Designing a minibinder against a Streptococcus phosphatase

Target phosphatase sequence: MTAFIWDLDGTLIDSYEAIMEALEATYRAFDFQDWDKEAIHAYILKESVGQLLEKKAGETGTSLAQLKAFFNDEQTKRDDKIKLLPSSKEALAFADKEGIQQFMYTHKGASTQAVLENLGIKSYFTEILTGASGFERKPHPEGIYYLMDKYKLNPHDTYYIGDRKLDVEVAKNAGIRSINLTQESSPINQKIQDLRDLETLFTK

Starting binder sequence: GFEEALEEYRRLEDKEPKKAFFIFSKIYREYPEELKELLKKKFPEYEELPEGNKMYYTLQMMKEVLKEER

Predicted starting complex, target first:
């Protein structure tokens, strides 16, 4: 049975505005003087929001726990700005129609379930693993091993679908396949231009 | 200890799969020699597992041994 394990941010949803506004609000609230939207965006694409907050806590002596709590609250207030990327709903519906079992594995926090509910896509996912689920972070394959074991997934017919190099790396580490919106094709990765390309790859 | 963790895994395996998985993850990291001793009788090839998926295959082997020992 074919299985899809989905990344969320940059793959199914556009959370850019919500994240960047929450970060700006955080910088303002803690009086950080070095707000640079483009530089910060590039940093979090390469590293993560978590790593940015760790860096700021270290530089300023601010409690990391306070920064994380404030950022998370500000992001949650802006969850209504999160939008589906084009083709996301069509791709999820296609996979459902084909009998493909679907899961989510994202670093996004505990609000993920509510966001998916509000966007009308939560019901597509048999299980949703988030940053709050307790697994080692990507590229460590622990979350994928959990899903593979629980749902008896075939590693040769399980695909991690994402948009970053990290996503190809976690699939490689787990011994499963990768489909990716940005990374070049390889023996384990299929580059796609748009999520509608899944229809071509998986149509019988 | 190892025996206590193994008993807890067996108790939770079907009821709380995520908790059971985290117990296995602890066993895999903290008790590698004890786990090897548990598995080697039924799976003498354990040391030859491919590195890329060794943790996953170890879990499947452990589940098989525990199922037989019931």
């Amino acid at each position: 049975m074919t299985a899809f394990i989905w990344d969320l941010d940059g793959t199914l949803i556009d959370s850019y505005e919500a994240i960047m506004e929450a970060l700006e609000a955080t910088y303002r609230a803690f009086d950080f003087q070095d707000w640079d939207k483009e530089a910060i965006h590039a940093y979090i694409l390469k590293e993560s929001v978590g790593q940015l907050l760790e860096k700021k806590a270290g530089e300023t002596g601010t409690s990391l726990a306070q920064l994380k709590a404030f950022f998370n609250d500000e992001q949650t207030k802006r969850d209504d700005k999160i939008k589906l990327l084009p083709s996301s709903k069509e791709a999820l519906a296609f996979a459902d129609k084909e009998g493909i079992q679907q899961f989510m594995y994202t670093h996004k926090g505990a609000s993920t379930q509510a966001v998916l509910e509000n966007l009308g896509i939560k019901s597509y996912f048999t299980e949703i693993l988030t940053g709050a689920s307790g697994f080692e972070r990507k590229p460590h394959p622990e979350g994928i091993y959990y899903l593979m074991d629980k749902y008896k997934l075939n590693p040769h017919d399980t695909y991690y679908i994402g948009d970053r190099k990290l996503d190809v790396e976690v699939a490689k580490n787990a011994g499963i396949r990768s489909i990716n919106l940005t990374q070049e094709s390889s023996p384990i990765n299929q580059k796609i231009q748009d999520l509608r390309d899944l229809e071509t790859l998986f149509t019988k | 200890g190892f025996e206590e963790a193994l008993e807890e895994y067996r108790r939770l395996e079907d009821k709380e799969p995520k908790k059971a998985f985290f117990i296995f993850s602890k066993i895999y990291r903290e008790y590698p020699e004890e786990l090897k001793e548990l598995l080697k009788k039924k799976f003498p090839e354990y040391e030859e597992l491919p590195e890329g998926n060794k943790m996953y295959y170890t879990l499947q082997m452990m589940k098989e041994v525990l199922k037989e020992e019931r």

All structures and binding outcomes here are computational estimates, and none has been measured.

Problem: Binder F21, in helix 2, lies against target F135, E142, Y145 and Y146. What does the replacement F21Y do?

Solution: It is expected to reduce affinity sharply, so the starting design remains the parent, the design on which variants are built. The variant cannot be placed reliably on the target. The added hydroxyl may find neither room nor a partner in this largely aromatic site.

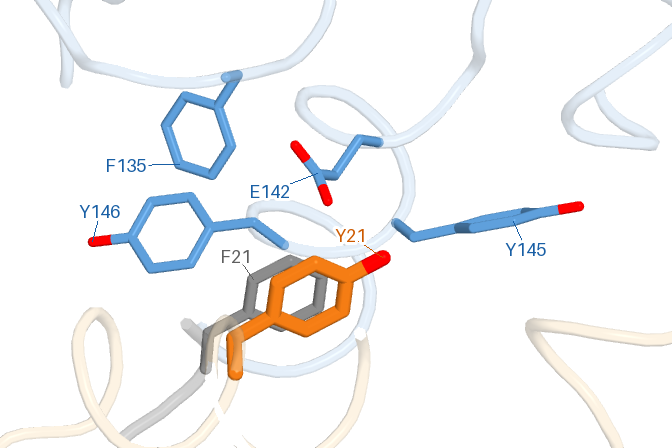
F21Y, with the old side chain in gray, the new one in orange, and target F135, E142, Y145 and Y146 in blue. The close-ups each come from a single predicted structure, whose polar contacts are dashed; the description keeps to bonds found in a majority of the models.

Problem: In helix 4, binder M55 rests on target Y145. How does M55W fare?

Solution: A large drop in affinity is expected, and the parent stays. W55 still contacts Y145, but binder N53 loses its hydrogen bond to that residue. The rigid indole may fit less easily than flexible methionine.

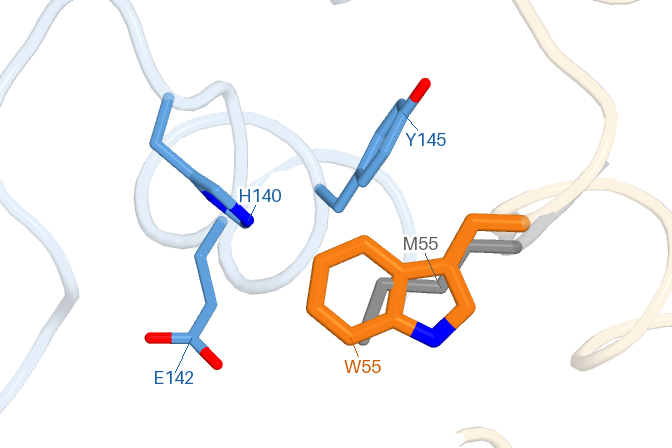
M55W beside target H140, E142 and Y145.

Problem: Binder K18, in helix 2, hydrogen-bonds to the backbone of target S133 and lies along F135 and Y146. What follows from K18V?

Solution: This variant is expected to have much lower affinity and is set aside. No dependable binding arrangement emerges. Valine is probably too short to cover the rings, and its side chain cannot donate a hydrogen bond.

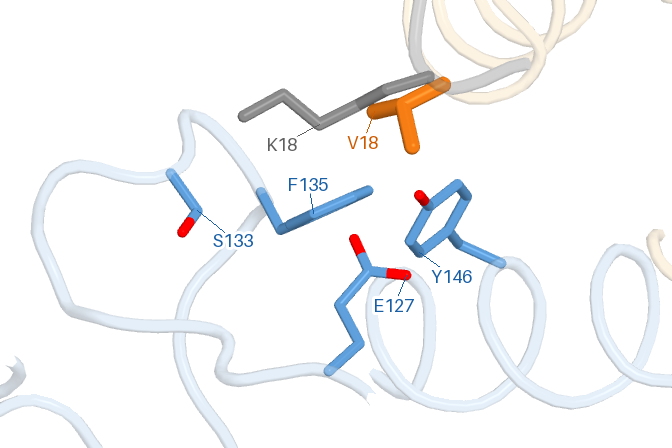
K18V laid onto the parent's pose, with target E127, S133, F135 and Y146.

Problem: Binder S25, in helix 2, forms a hydrogen bond with target E142. What is the effect of S25A?

Solution: Expected affinity is essentially unchanged, and the parent keeps serine. Alanine only grazes E142, which suggests that the hydrogen bond contributes little.

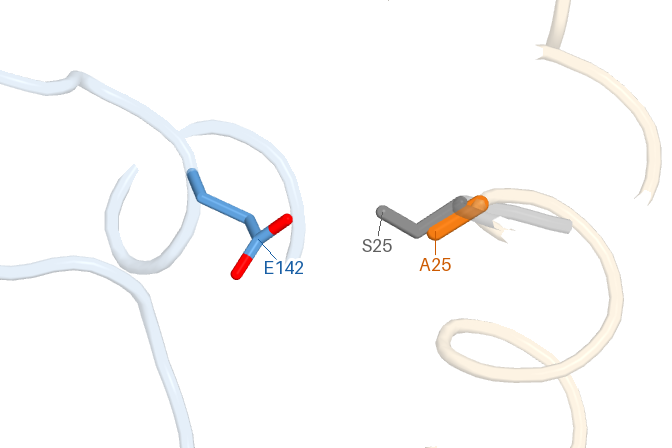
S25A next to target E142.

Problem: Binder K18 contacts target S133, F135 and Y146. How does K18Y compare with the parent?

Solution: It is expected to reduce affinity greatly, so lysine stays. The modelled complex is too uncertain to show new contacts. Taken with valine, this suggests that the site prefers a long, flexible, positively charged side chain.

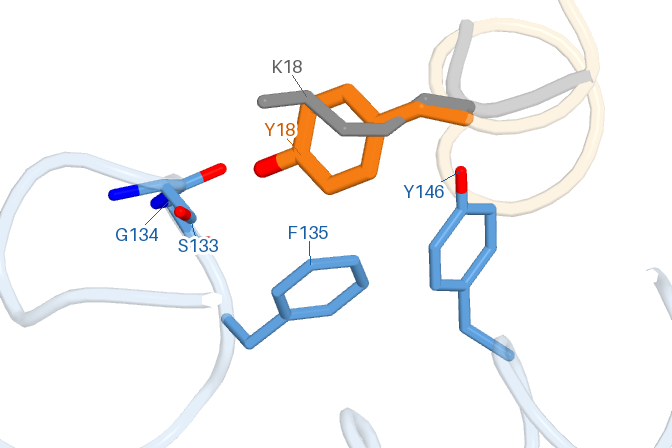
K18Y overlaid on the parent's pose, with target S133, G134, F135 and Y146.

Problem: Binder F21 sits among target F135, E142, Y145 and Y146. What happens with F21R?

Solution: Affinity is expected to fall steeply, and the variant is dropped. It has no trustworthy pose. Although E142 offers an opposite charge, burying arginine among the rings probably costs more than that pairing could repay.

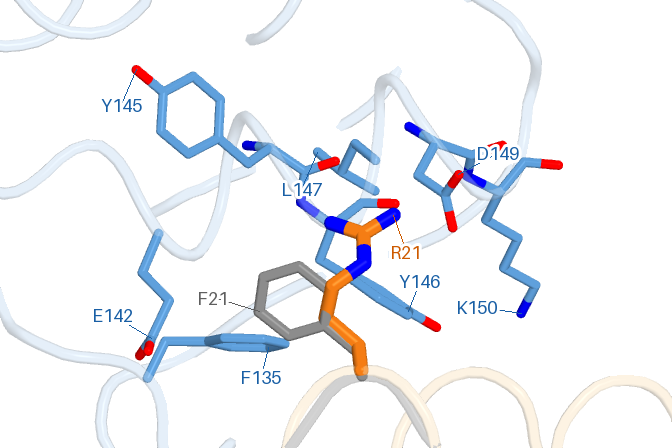
F21R laid onto the parent's pose, with target F135, E142, Y145, Y146 and D149.

Problem: The hydroxyl of binder S25 bonds to target E142. What does S25Y do?

Solution: The replacement is expected to reduce affinity substantially and is not kept. Where the variant would sit is unclear. Since alanine is tolerated, crowding by the large ring is a likelier cause than loss of serine's bond.

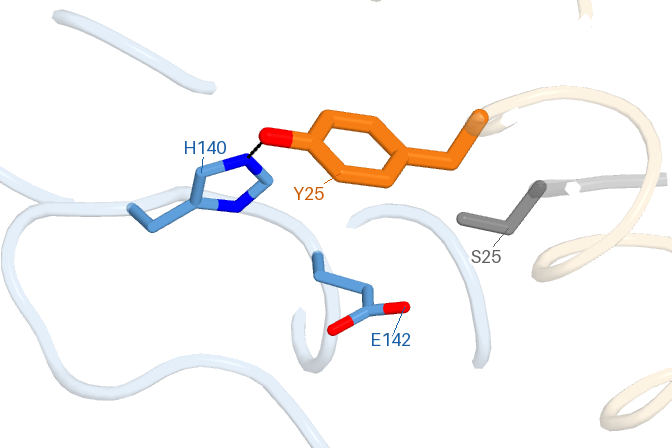
S25Y near target H140 and E142.

Problem: Binder K63, in helix 4, leans on target D149 and forms a salt bridge with it. What comes of K63Y?

Solution: Far weaker binding is expected, so the parent stands. No reliable complex is predicted. Tyrosine has no positive charge to offer D149, which plausibly explains the loss.

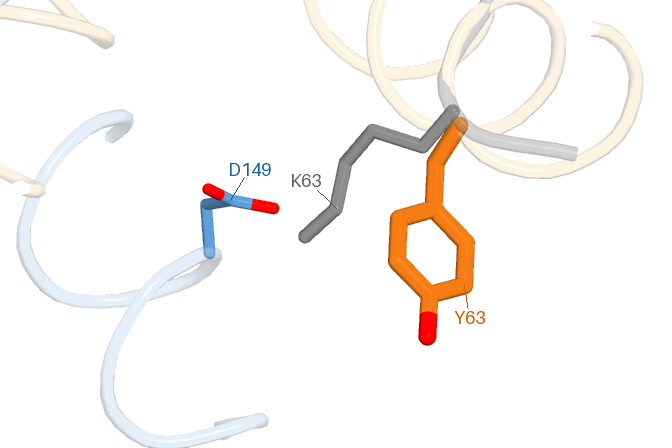
K63Y superimposed on the parent's pose, with target D149.

Problem: The ring of binder F21 meets target F135, E142, Y145 and Y146. How does F21M fare?

Solution: It is expected to leave affinity about the same, and phenylalanine is retained. M21 reaches the same target residues. Elsewhere, binder P17 gains contact with target Y146, binder K18 trades its bond to target S133 for a salt bridge with E127, and binder N53 loses its bond to target Y145. A well-fitting nonpolar side chain seems sufficient here, even without a ring.

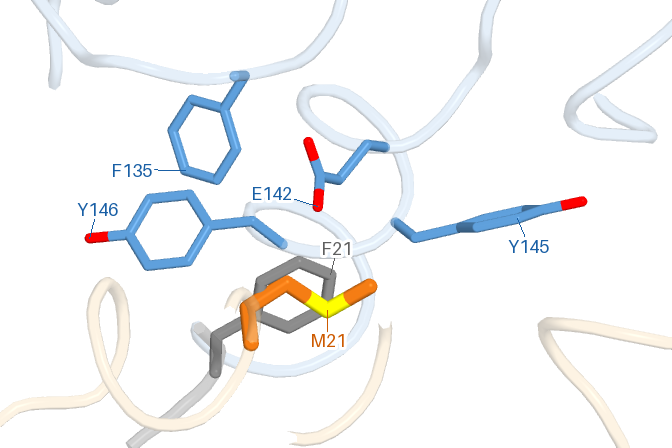
F21M among target F135, E142, Y145 and Y146.

Problem: Binder N53, in a loop, hydrogen-bonds to target Y145. What is the effect of N53L?

Solution: It is expected to enhance affinity, and this variant becomes the parent. L53 settles against target P155 and G175. Covering this loop surface with a hydrophobic side chain is probably worth more than asparagine's polar contact.

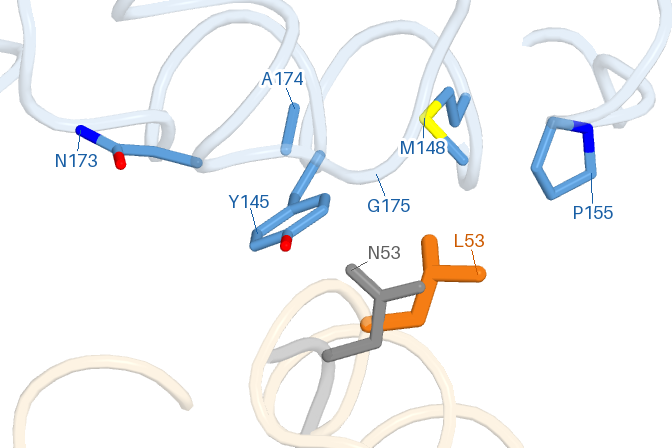
N53L with target Y145, M148, P155, N173, A174 and G175.

Problem: In the new parent, binder F21 still touches target F135, E142, Y145 and Y146. What does F21R do in this background?

Solution: Again a severe loss of affinity is expected, and F21 stays. The binder cannot be positioned with confidence. L53 apparently does not compensate for a charge in the aromatic site.

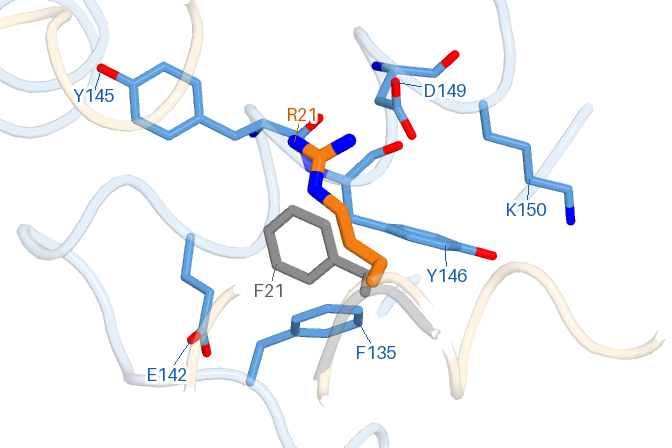
F21R laid onto the parent's pose, with target F135, E142, Y145, Y146, D149 and K150.

Problem: Binder F22, in helix 2, lies against target G134 and F135. What follows from F22Y?

Solution: The variant is expected to have markedly reduced affinity and is discarded. Y22 leaves F135 and only brushes G134, while binder K18 exchanges its bond to target S133 for a salt bridge with E127. That exchange also accompanies F21M, so the lost packing, perhaps caused by the hydroxyl, is the likelier explanation.

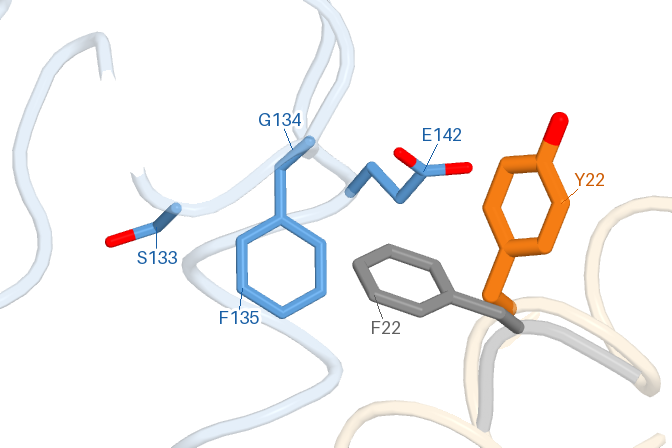
F22Y beside target S133, G134, F135 and E142.

Problem: In this parent, binder K63 forms a salt bridge with target D149 and sits near the like charge of target K152. How does K63N fare?

Solution: It is expected to reduce affinity strongly, so lysine remains. N63 makes a hydrogen bond to D149. Together with K63Y, this suggests that attraction to D149 outweighs any repulsion from K152.

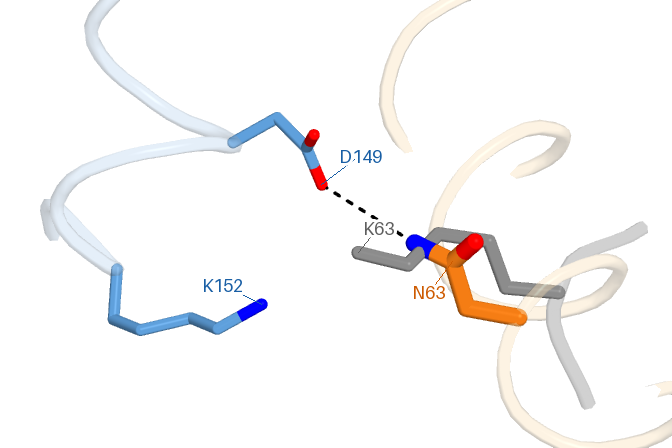
K63N with target D149 and K152.

Problem: Binder F22 covers target G134 and F135. What happens with F22L?

Solution: Enhanced affinity is expected, and the replacement joins N53L in the parent. L22 keeps the contact with F135 but gives up G134. The contacts alone do not explain the gain, though a smaller nonpolar side chain may fit more comfortably.

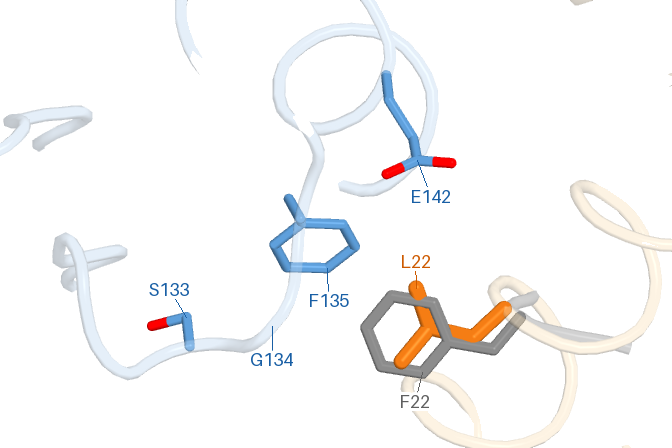
F22L near target S133, G134, F135 and E142.

Problem: Binder L22 now rests on target F135. What does L22R do?

Solution: Affinity is expected to decline, and leucine is kept. R22 contacts target G134 and F135 and hydrogen-bonds to the S133 backbone, while binder K18 loses its own bond there. Arginine may merely displace its neighbor while bringing like charges together.

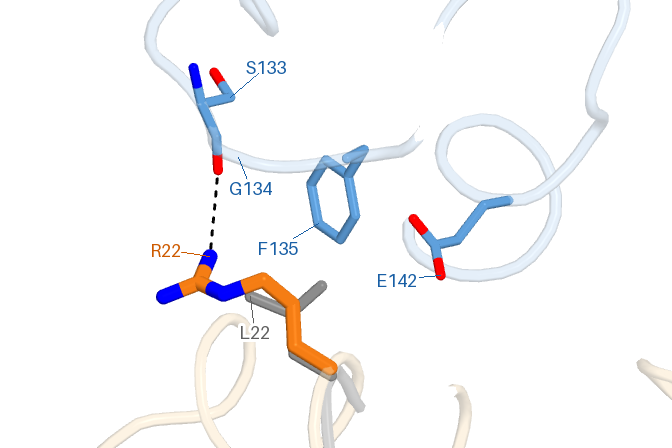
L22R with target S133, G134, F135 and E142.

The best design overall carries F22L/N53L. Its interface is predicted with confidence, and it is expected to have much higher affinity than the starting design.

Final binder sequence: GFEEALEEYRRLEDKEPKKAFLIFSKIYREYPEELKELLKKKFPEYEELPEGLKMYYTLQMMKEVLKEER

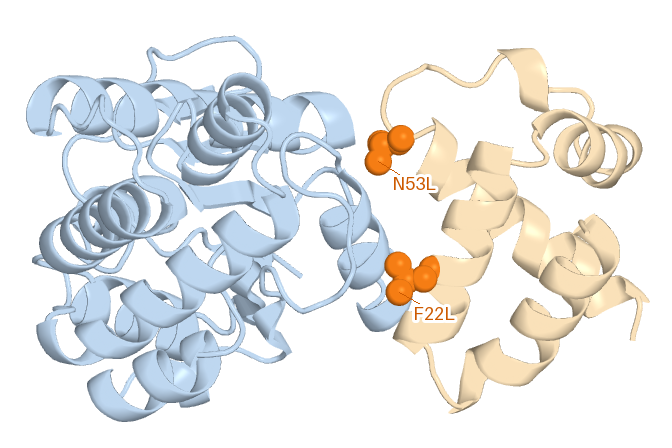
The final complex, with the target in pale blue, the binder in pale orange and the F22L/N53L side chains as orange spheres.

The predictions favor a binder that covers target F135, Y145 and Y146 with well-fitting nonpolar surface. On the binder, this means phenylalanine or methionine at 21, leucine at 22, methionine rather than tryptophan at 55, and lysine's long chain at 18. Leucine at 53 extends the coverage to target P155, A174 and G175, while its backbone bonds to Y145. Binder Y56 also lies against target Y145, though it is never varied.

Around target D149, the predictions favor a positive charge at binder position 63, alongside the untested L59 and Q60. Near target E142, which pairs with binder R29 in the final model, they favor a small residue at binder position 25. They disfavor tyrosine at binder positions 18, 21, 22, 25 and 63, arginine at 21 or 22, and shorter, neutral side chains in place of K18 or K63.